Researcher: The target is the host attachment protein from Hyphomicrobiales.

Target sequence: MNTKIIPYNARVLVSDAKKALLLRNTGTAFNLTLEVEQVIEAPKNAPTHEQGTDRPGRTATGSHRSSVGQTDFHELEEDRFSAMIAEKLEAICEENDIDKLFIVAPPKALADLRQAMPEAVKRRIVAEYAKDLVNLPVQEIEKHLSF

Starting minibinder: MSLKEKSEIILENIKEEAEEEGDEDIMKGYEALKEKLDTLSEEEAYELVKMIAEIVYDQMPIDPEKGKEELKEGIEKIKAL

Backbone model:
């Protein structure tokens, strides 16, 4: 795959299922300097699970209404995070008149983001990279994305 | 990676940029480079390809009007070689 050049002032979203970094190239295309504009994290609060496990006794545990099919909790959490990312991307793109966006995330996170993003954000995407880089130091992220 | 390999990748990016943006001035830059590169050393070729790419990817995002002027000047410089 040919490396796409990341121009000056472009934005790079680096994420996984629970954390995202919105980076801006403040250097040049041939000498990347990625500065963090925003850190976005999934909420850590999940009190519903604690209520559902206290006892199988006679009460319908966990108010079984929440025990739907296998896809329910993980997909809901990922969908909520992807929606939050998409909303923030739309706001940032509009506030800064951003025309070019690069996305870096593992394959499932990419798919979730594409489903959540409005068309206006999608039109700004120049390239997507199926890589899991969000937990690396920014300087290492730069190396992975440098030409 | 060699200068030749770098030049080829950068040239492909310039072409793709021109096609994706529908930008005739960037396409003229690509065409001018492609016409001259075979007559140049690898070092000369790399410097010209990089010059155009820096205008396209670094200058035009800052000031589109000035960037277009610089691009036209760069193209004339290439043609004069």
């Amino acid at each position: 795959m040919n490396t796409k050049i990341i121009p000056y002032n472009a934005r790079v979203l680096v994420s996984d299922a629970k954390k995202a970094l919105l980076l801006r190239n403040t250097g040049t295309a041939f000498n990347l300097t990625l500065e963090v504009e925003q850190v976005i994290e999934a909420p850590k609060n999940a009190p519903t699970h604690e209520q559902g496990t206290d006892r199988p006794g006679r009460t319908a545990t966990g108010s079984h209404r929440s025990s739907v099919g296998q896809t329910d909790f993980h997909e809901l959490e990922e969908d909520r995070f992807s929606a939050m990312i998409a909303e923030k991307l739309e706001a940032i793109c509009e506030e800064n008149d951003i025309d070019k966006l690069f996305i870096v995330a593992p394959p499932k996170a990419l798919a979730d983001l594409r489903q959540a993003m409005p068309e206006a954000v999608k039109r700004r995407i120049v390239a997507e990279y199926a890589k899991d880089l969000v937990n690396l130091p920014v300087q290492e992220i730069e190396k992975h994305l440098s030409f | 990676m060699s200068l030749k390999e770098k030049s080829e990748i950068i040239l492909e990016n310039i072409k793709e940029e021109a096609e994706e943006e529908g930008d005739e001035d960037i396409m003229k830059g690509y065409e001018a480079l492609k016409e001259k590169l075979d007559t140049l050393s690898e070092e000369e070729a790399y410097e010209l390809v990089k010059m155009i790419a820096e205008i396209v990817y670094d200058q035009m995002p800052i000031d589109p009007e000035k960037g277009k002027e610089e691009l036209k000047e760069g193209i004339e410089k290439i043609k004069a070689l």

Modeller: Structures and outcomes alike are computed, not measured, with each effect judged by comparing predicted interfaces.

Researcher: What do I9→L and I10→Y do to the binder?

Modeller: Predicted affinity falls. Both positions keep their contacts, while L9 adds the target's T3 and Y10 its I5, so the contacts alone don't explain the loss.

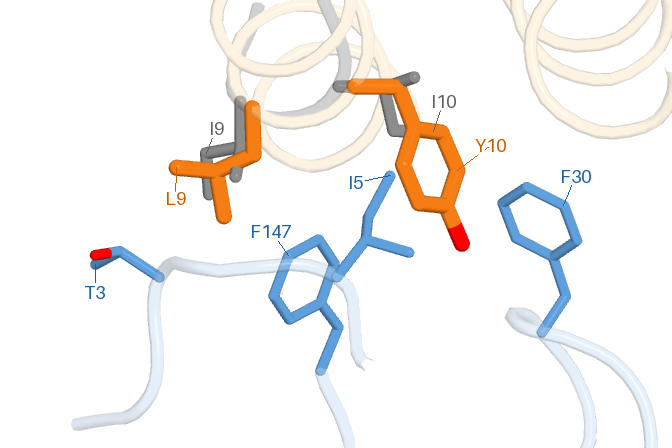
I9→L and I10→Y beside target T3, I5, F30 and F147, with old side chains gray, new ones orange and target residues blue. Throughout, dashed lines are the polar contacts of just the one model drawn; some don't hold up in repeat predictions, and the text doesn't count them.

Researcher: And N13→E with L48→E?

Modeller: Predicted binding is reduced. Binder N13 hydrogen-bonds to the target backbone at T3 and I5, whereas E13 keeps only the I5 bond. Binder E20 also loses its salt bridge to target K4. Position 48 makes no lasting target contact, but could matter indirectly.

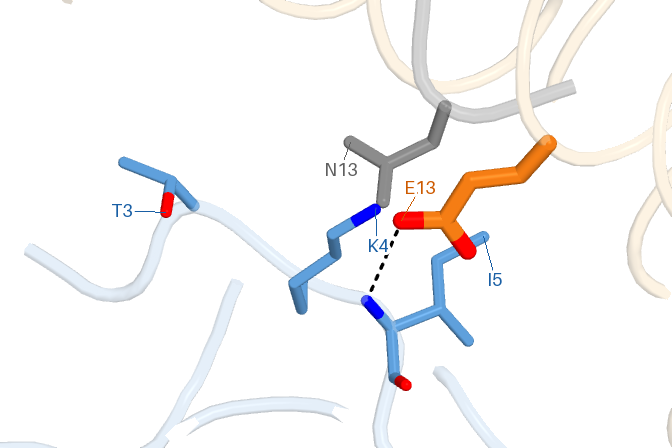
N13→E beside target T3, K4 and I5.

Researcher: What about K50→W with Y57→M?

Modeller: The modelled interaction gets far weaker. Originally, binder K50 rests against target F30, while Y57 covers the target's I5 and P7 and forms a backbone hydrogen bond with its Y8. The mutant cannot be placed reliably, so its contacts are unknown.

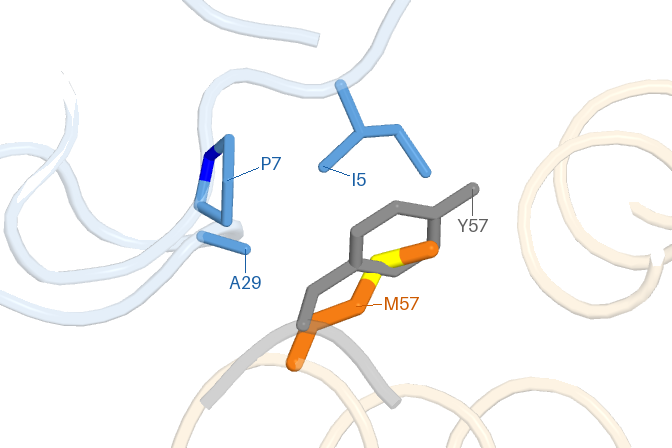
Y57→M with target I5, P7 and A29.

Researcher: What does E16→N do?

Modeller: Predicted affinity is lower. Neutral N16 only grazes target K4, which loses its salt bridges to binder E16 and E20. The missing charge pairing probably accounts for the drop.

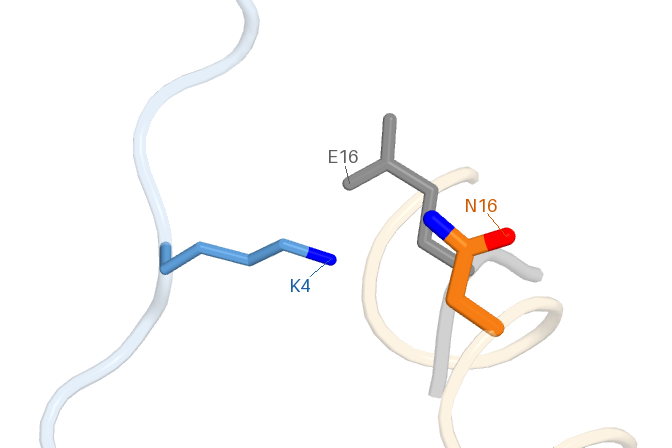
E16→N near target K4.

Researcher: How about N13→Q with E21→K?

Modeller: Predicted affinity rises, making this the current lead. The longer Q13 preserves the backbone bonds to target T3 and I5, and position 21 goes from brushing target K100 to brushing D99, plausibly a better charge match. Binder I10 gains contact with target I5, and binder D58 bonds to the backbone of target Y8, although the K4 salt bridges disappear. Either mutation could be responsible.

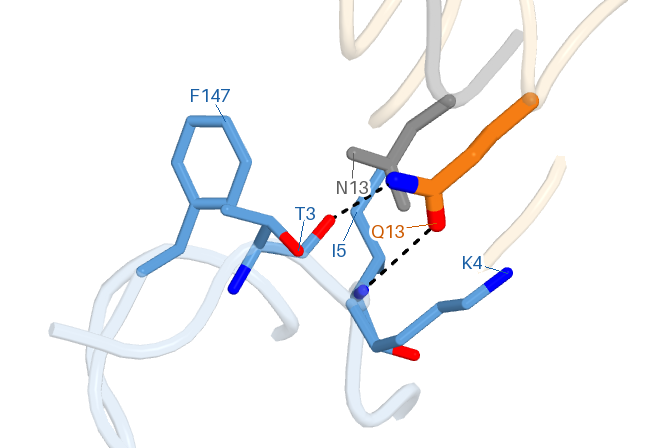
N13→Q among target T3, K4, I5 and F147.

Researcher: From that lead, what does Q13→E do?

Modeller: It weakens the modelled interaction. E13 keeps the bond to target I5 but loses the T3 bond and K4 contact. Glutamate resembles glutamine in shape but lacks its hydrogen-bond donor, which this stretch of backbone seems to need.

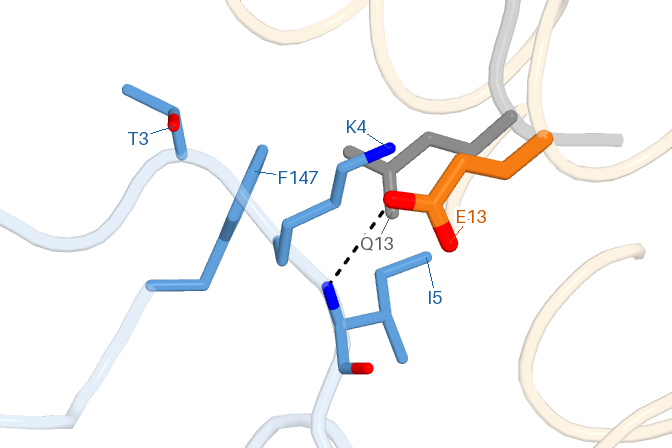
Q13→E beside target T3, K4, I5 and F147.

Researcher: And Q13→N with L37→A?

Modeller: Predicted binding is reduced. N13 makes the same backbone bonds and binder E16 regains target K4, but binder I10 loses target I5. Glutamine may fit better, or trimming L37, outside the interface, may loosen the binder's fold.

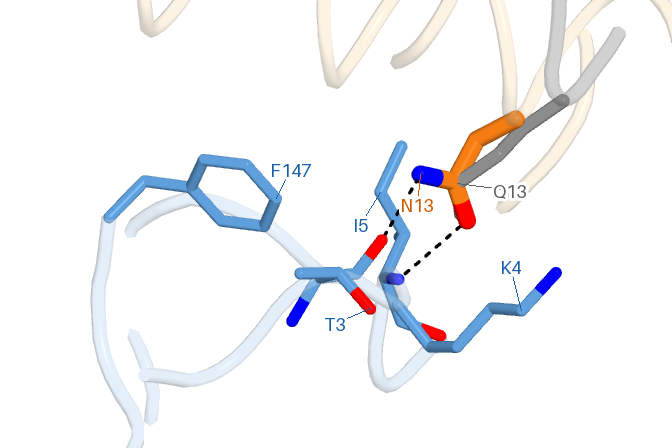
Q13→N with target T3, K4, I5 and F147.

Researcher: What about Q13→E with E16→W?

Modeller: Predicted affinity falls. E13 forms a salt bridge with target K4 but gives up the backbone bonds, and W16 finds no stable partner. The new charge pair appears to be a poor substitute.

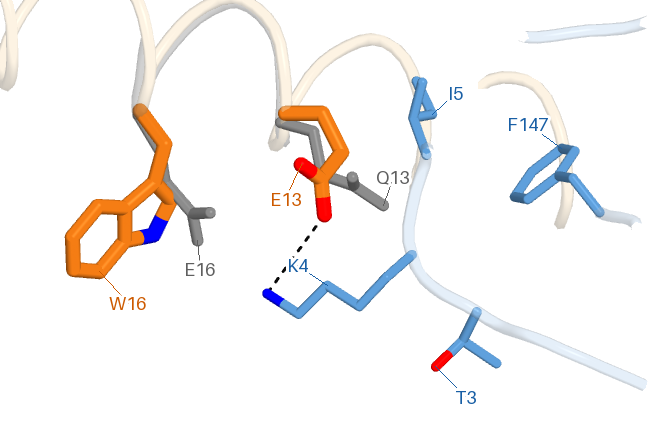
Q13→E and E16→W near target T3, K4, I5 and F147.

Researcher: How do Y57→R and D58→Y fare?

Modeller: Predicted binding is about unchanged, and the current lead stays. The old residues touch target I5, P7, Y8, T28 and A29, while neither replacement holds a contact. The binder sits differently, so this says little about what the original arrangement tolerates.

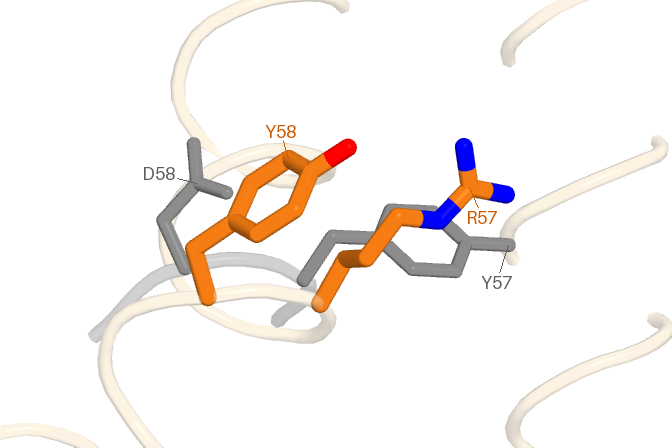
Y57→R and D58→Y, with the old binder overlaid on the new pose.

Researcher: And K50→V?

Modeller: Predicted affinity holds about level, so K50 stays. Valine lies against target F30 just as lysine does, suggesting that this contact depends on hydrocarbon more than charge.

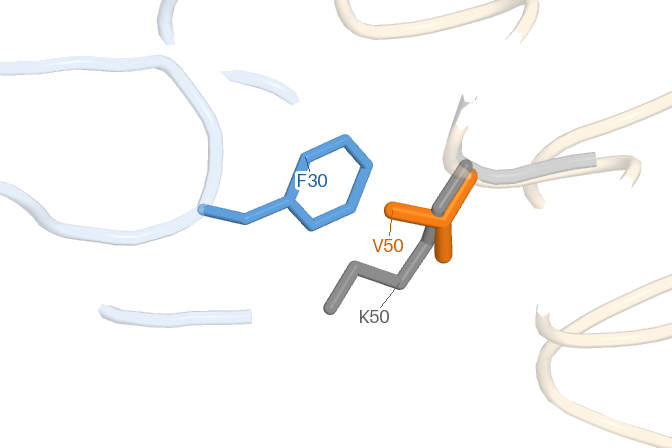
K50→V beside target F30.

Researcher: What happens with I9→W and Y57→I?

Modeller: Predicted affinity falls sharply. W9 spreads onto target K4 and I5, and binder Q13 loses its backbone bonds, perhaps crowded out by the large ring. I57 keeps target P7 but loses I5, so both mutations may contribute.

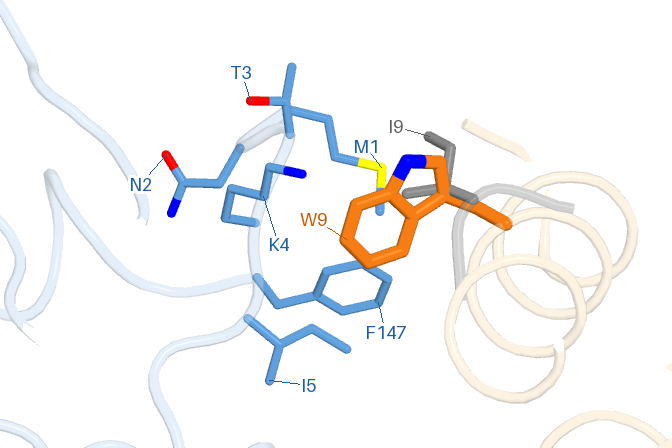
I9→W among target M1, N2, T3, K4, I5 and F147.

Researcher: And K6→L with T39→I?

Modeller: The modelled interaction gets stronger, and both mutations join the current lead. Like lysine, L6 touches target M1 and F147, nonpolar partners that plausibly suit leucine better. Binder K21 gains a salt bridge to target D99, while binder I10 loses target I5. I39 lies outside the interface, but its share isn't isolated.

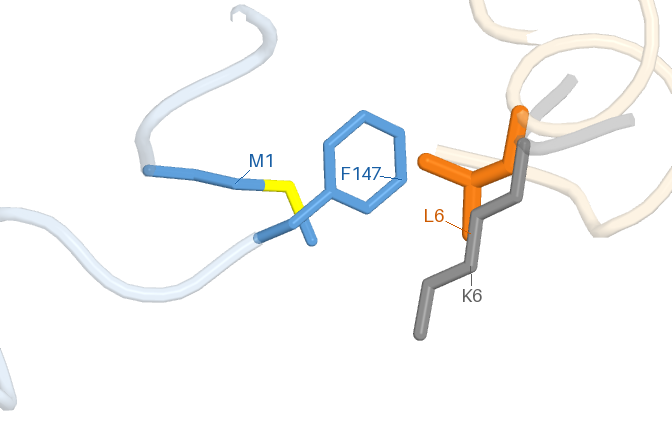
K6→L beside target M1 and F147.

Researcher: What about Y46→R with Y57→H?

Modeller: Predicted binding is greatly reduced. In the current lead, Y46 skims target F147 and Y57 lies over target I5 and P7. Smaller, more polar histidine may suit that patch poorly, but the mutant's placement is too uncertain to tell.

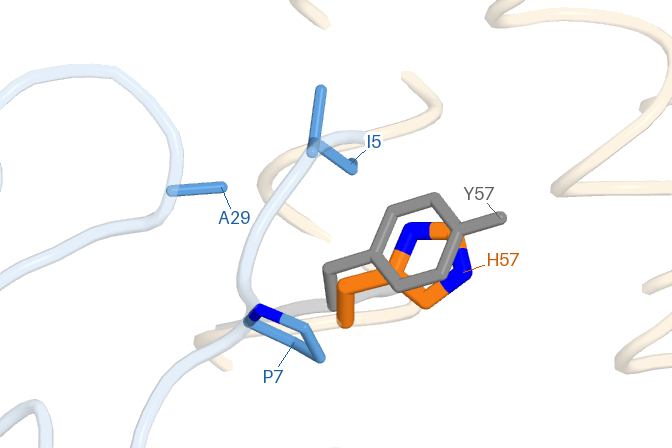
Y57→H with target I5, P7 and A29.

Researcher: How about I9→Y with E54→S?

Modeller: Predicted affinity is much lower. Y9 bonds to the backbone of target N2, but binder Q13 loses its T3 bond, L6 leaves target M1, and E20 loses a salt bridge to target K100. The short S54 hardly reaches target F30. Crowding at 9 and thinner packing at 54 are both plausible causes.

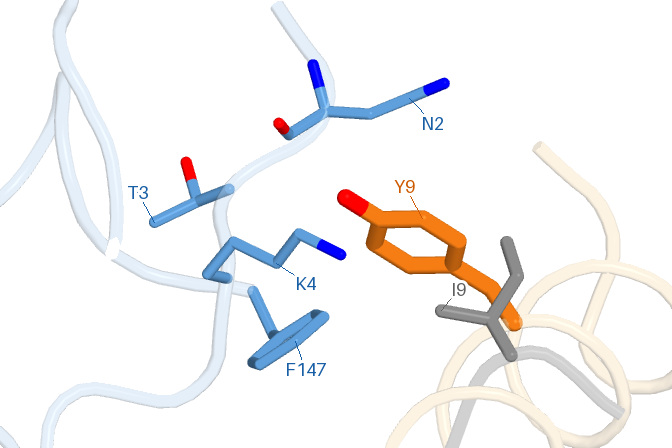
I9→Y near target N2, T3, K4 and F147.

Researcher: And E16→I with E54→L?

Modeller: The modelled interaction gets weaker. Position 16 remains off the target, and L54 still meets target F30. Binder D58 shifts its packing from target A29 to Y8, and binder E17 approaches the similarly charged target D99. These changes offer no clear explanation.

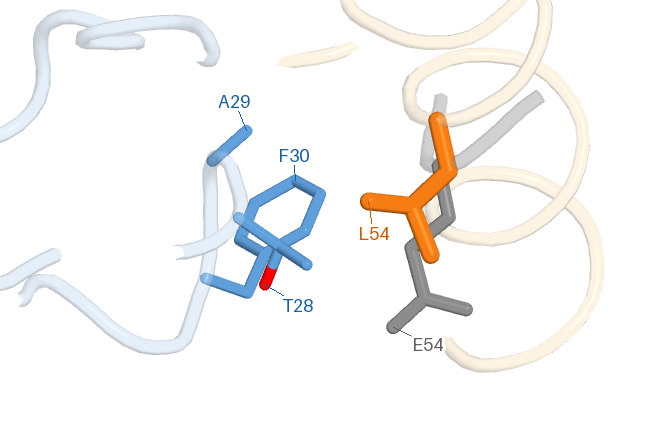
E54→L beside target T28, A29 and F30.

Researcher: What does Y57→F do?

Modeller: Predicted affinity is higher, and this mutant becomes the current lead. The ring keeps target I5 and trades P7 for K100, while binder D58 gains packing against target Y8. Without its hydroxyl, the ring may settle better against I5 and the lysine's hydrocarbon stem. Binder E17 approaches target D99 here too, so that proximity seems tolerable.

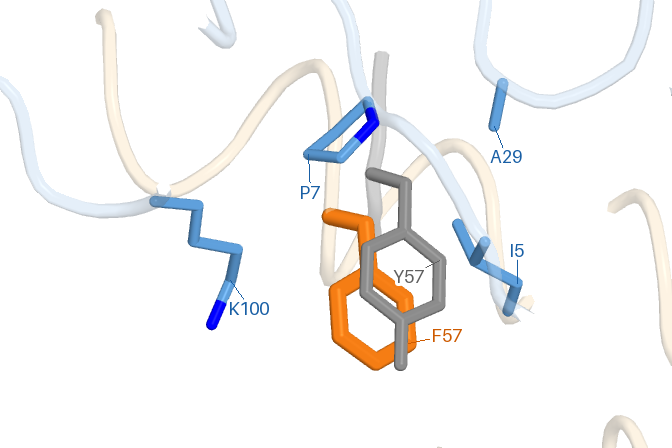
Y57→F among target I5, P7, A29 and K100.

Researcher: What about Y46→F with I62→K?

Modeller: Predicted binding is essentially unchanged, so neither is kept. F46 loses a faint contact with target F147. K62 leans on target Y8 as isoleucine does, and binder F57 gains a backbone hydrogen bond to that residue.

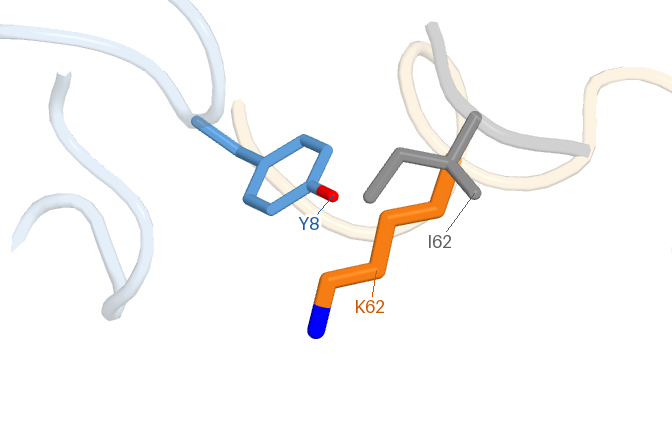
I62→K beside target Y8, with the old binder overlaid on the new pose.

Researcher: And Y46→F alone?

Modeller: Predicted affinity falls. The light touch on target F147 again disappears, which is a thin explanation. The comparison suggests that I62→K offsets this mutation's cost in the paired mutant.

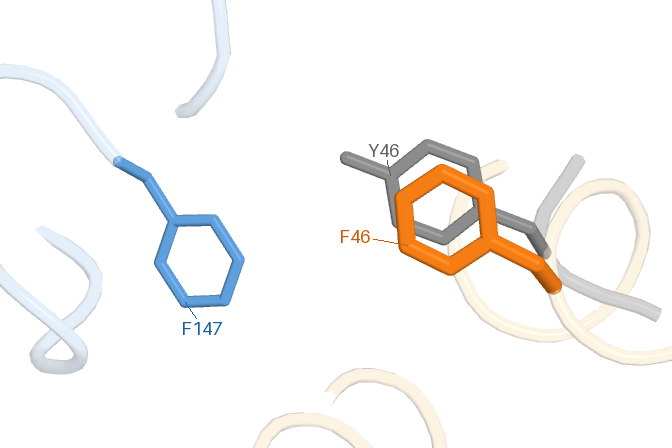
Y46→F near target F147.

Researcher: Which design is best overall?

Modeller: The one carrying K6→L, N13→Q, E21→K, T39→I and Y57→F. Its predicted affinity is far higher than the starting design's, and its interface is modelled with confidence.

Final sequence: MSLKELSEIILEQIKEEAEEKGDEDIMKGYEALKEKLDILSEEEAYELVKMIAEIVFDQMPIDPEKGKEELKEGIEKIKAL

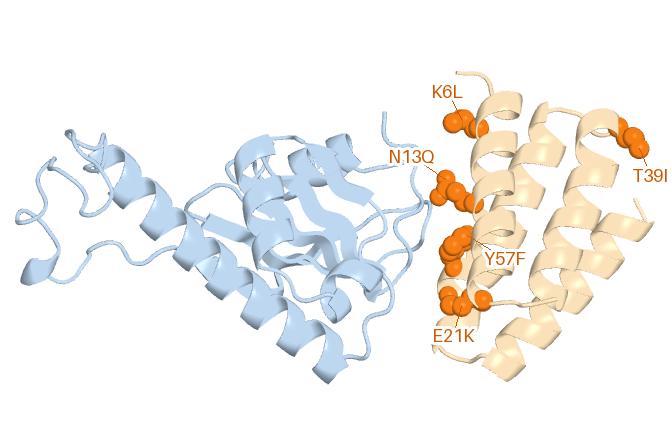
The final complex, with the target pale blue, the binder pale orange and the mutated side chains as orange spheres.

Researcher: What does this target want from a binder?

Modeller: The predictions favor nonpolar packing around hydrogen bonds to the target's backbone. On the binder's first helix, aliphatic L6, I9 and I10 cover target F147, and an amide at 13, glutamine in the best design, bonds to target T3 and I5. Binder E17 and K21 pair with target K100 and D99, respectively.

On the third helix, positions 50, 53 and 54 offer hydrocarbon surface to target F30, with lysine or valine serving at 50. Phenylalanine at 57, against target I5 and K100, is the only gain traced to a single mutation. Binder D58 bonds to the backbone of target Y8 and A29, and I62 rests on that Y8.

The predictions argue against glutamate at 13 and against Y46→F alone, and E16→N is costly while E16 pairs with target K4. Large aromatics at 9, and methionine, isoleucine or histidine at 57, accompany the steepest predicted losses, though always alongside another mutation.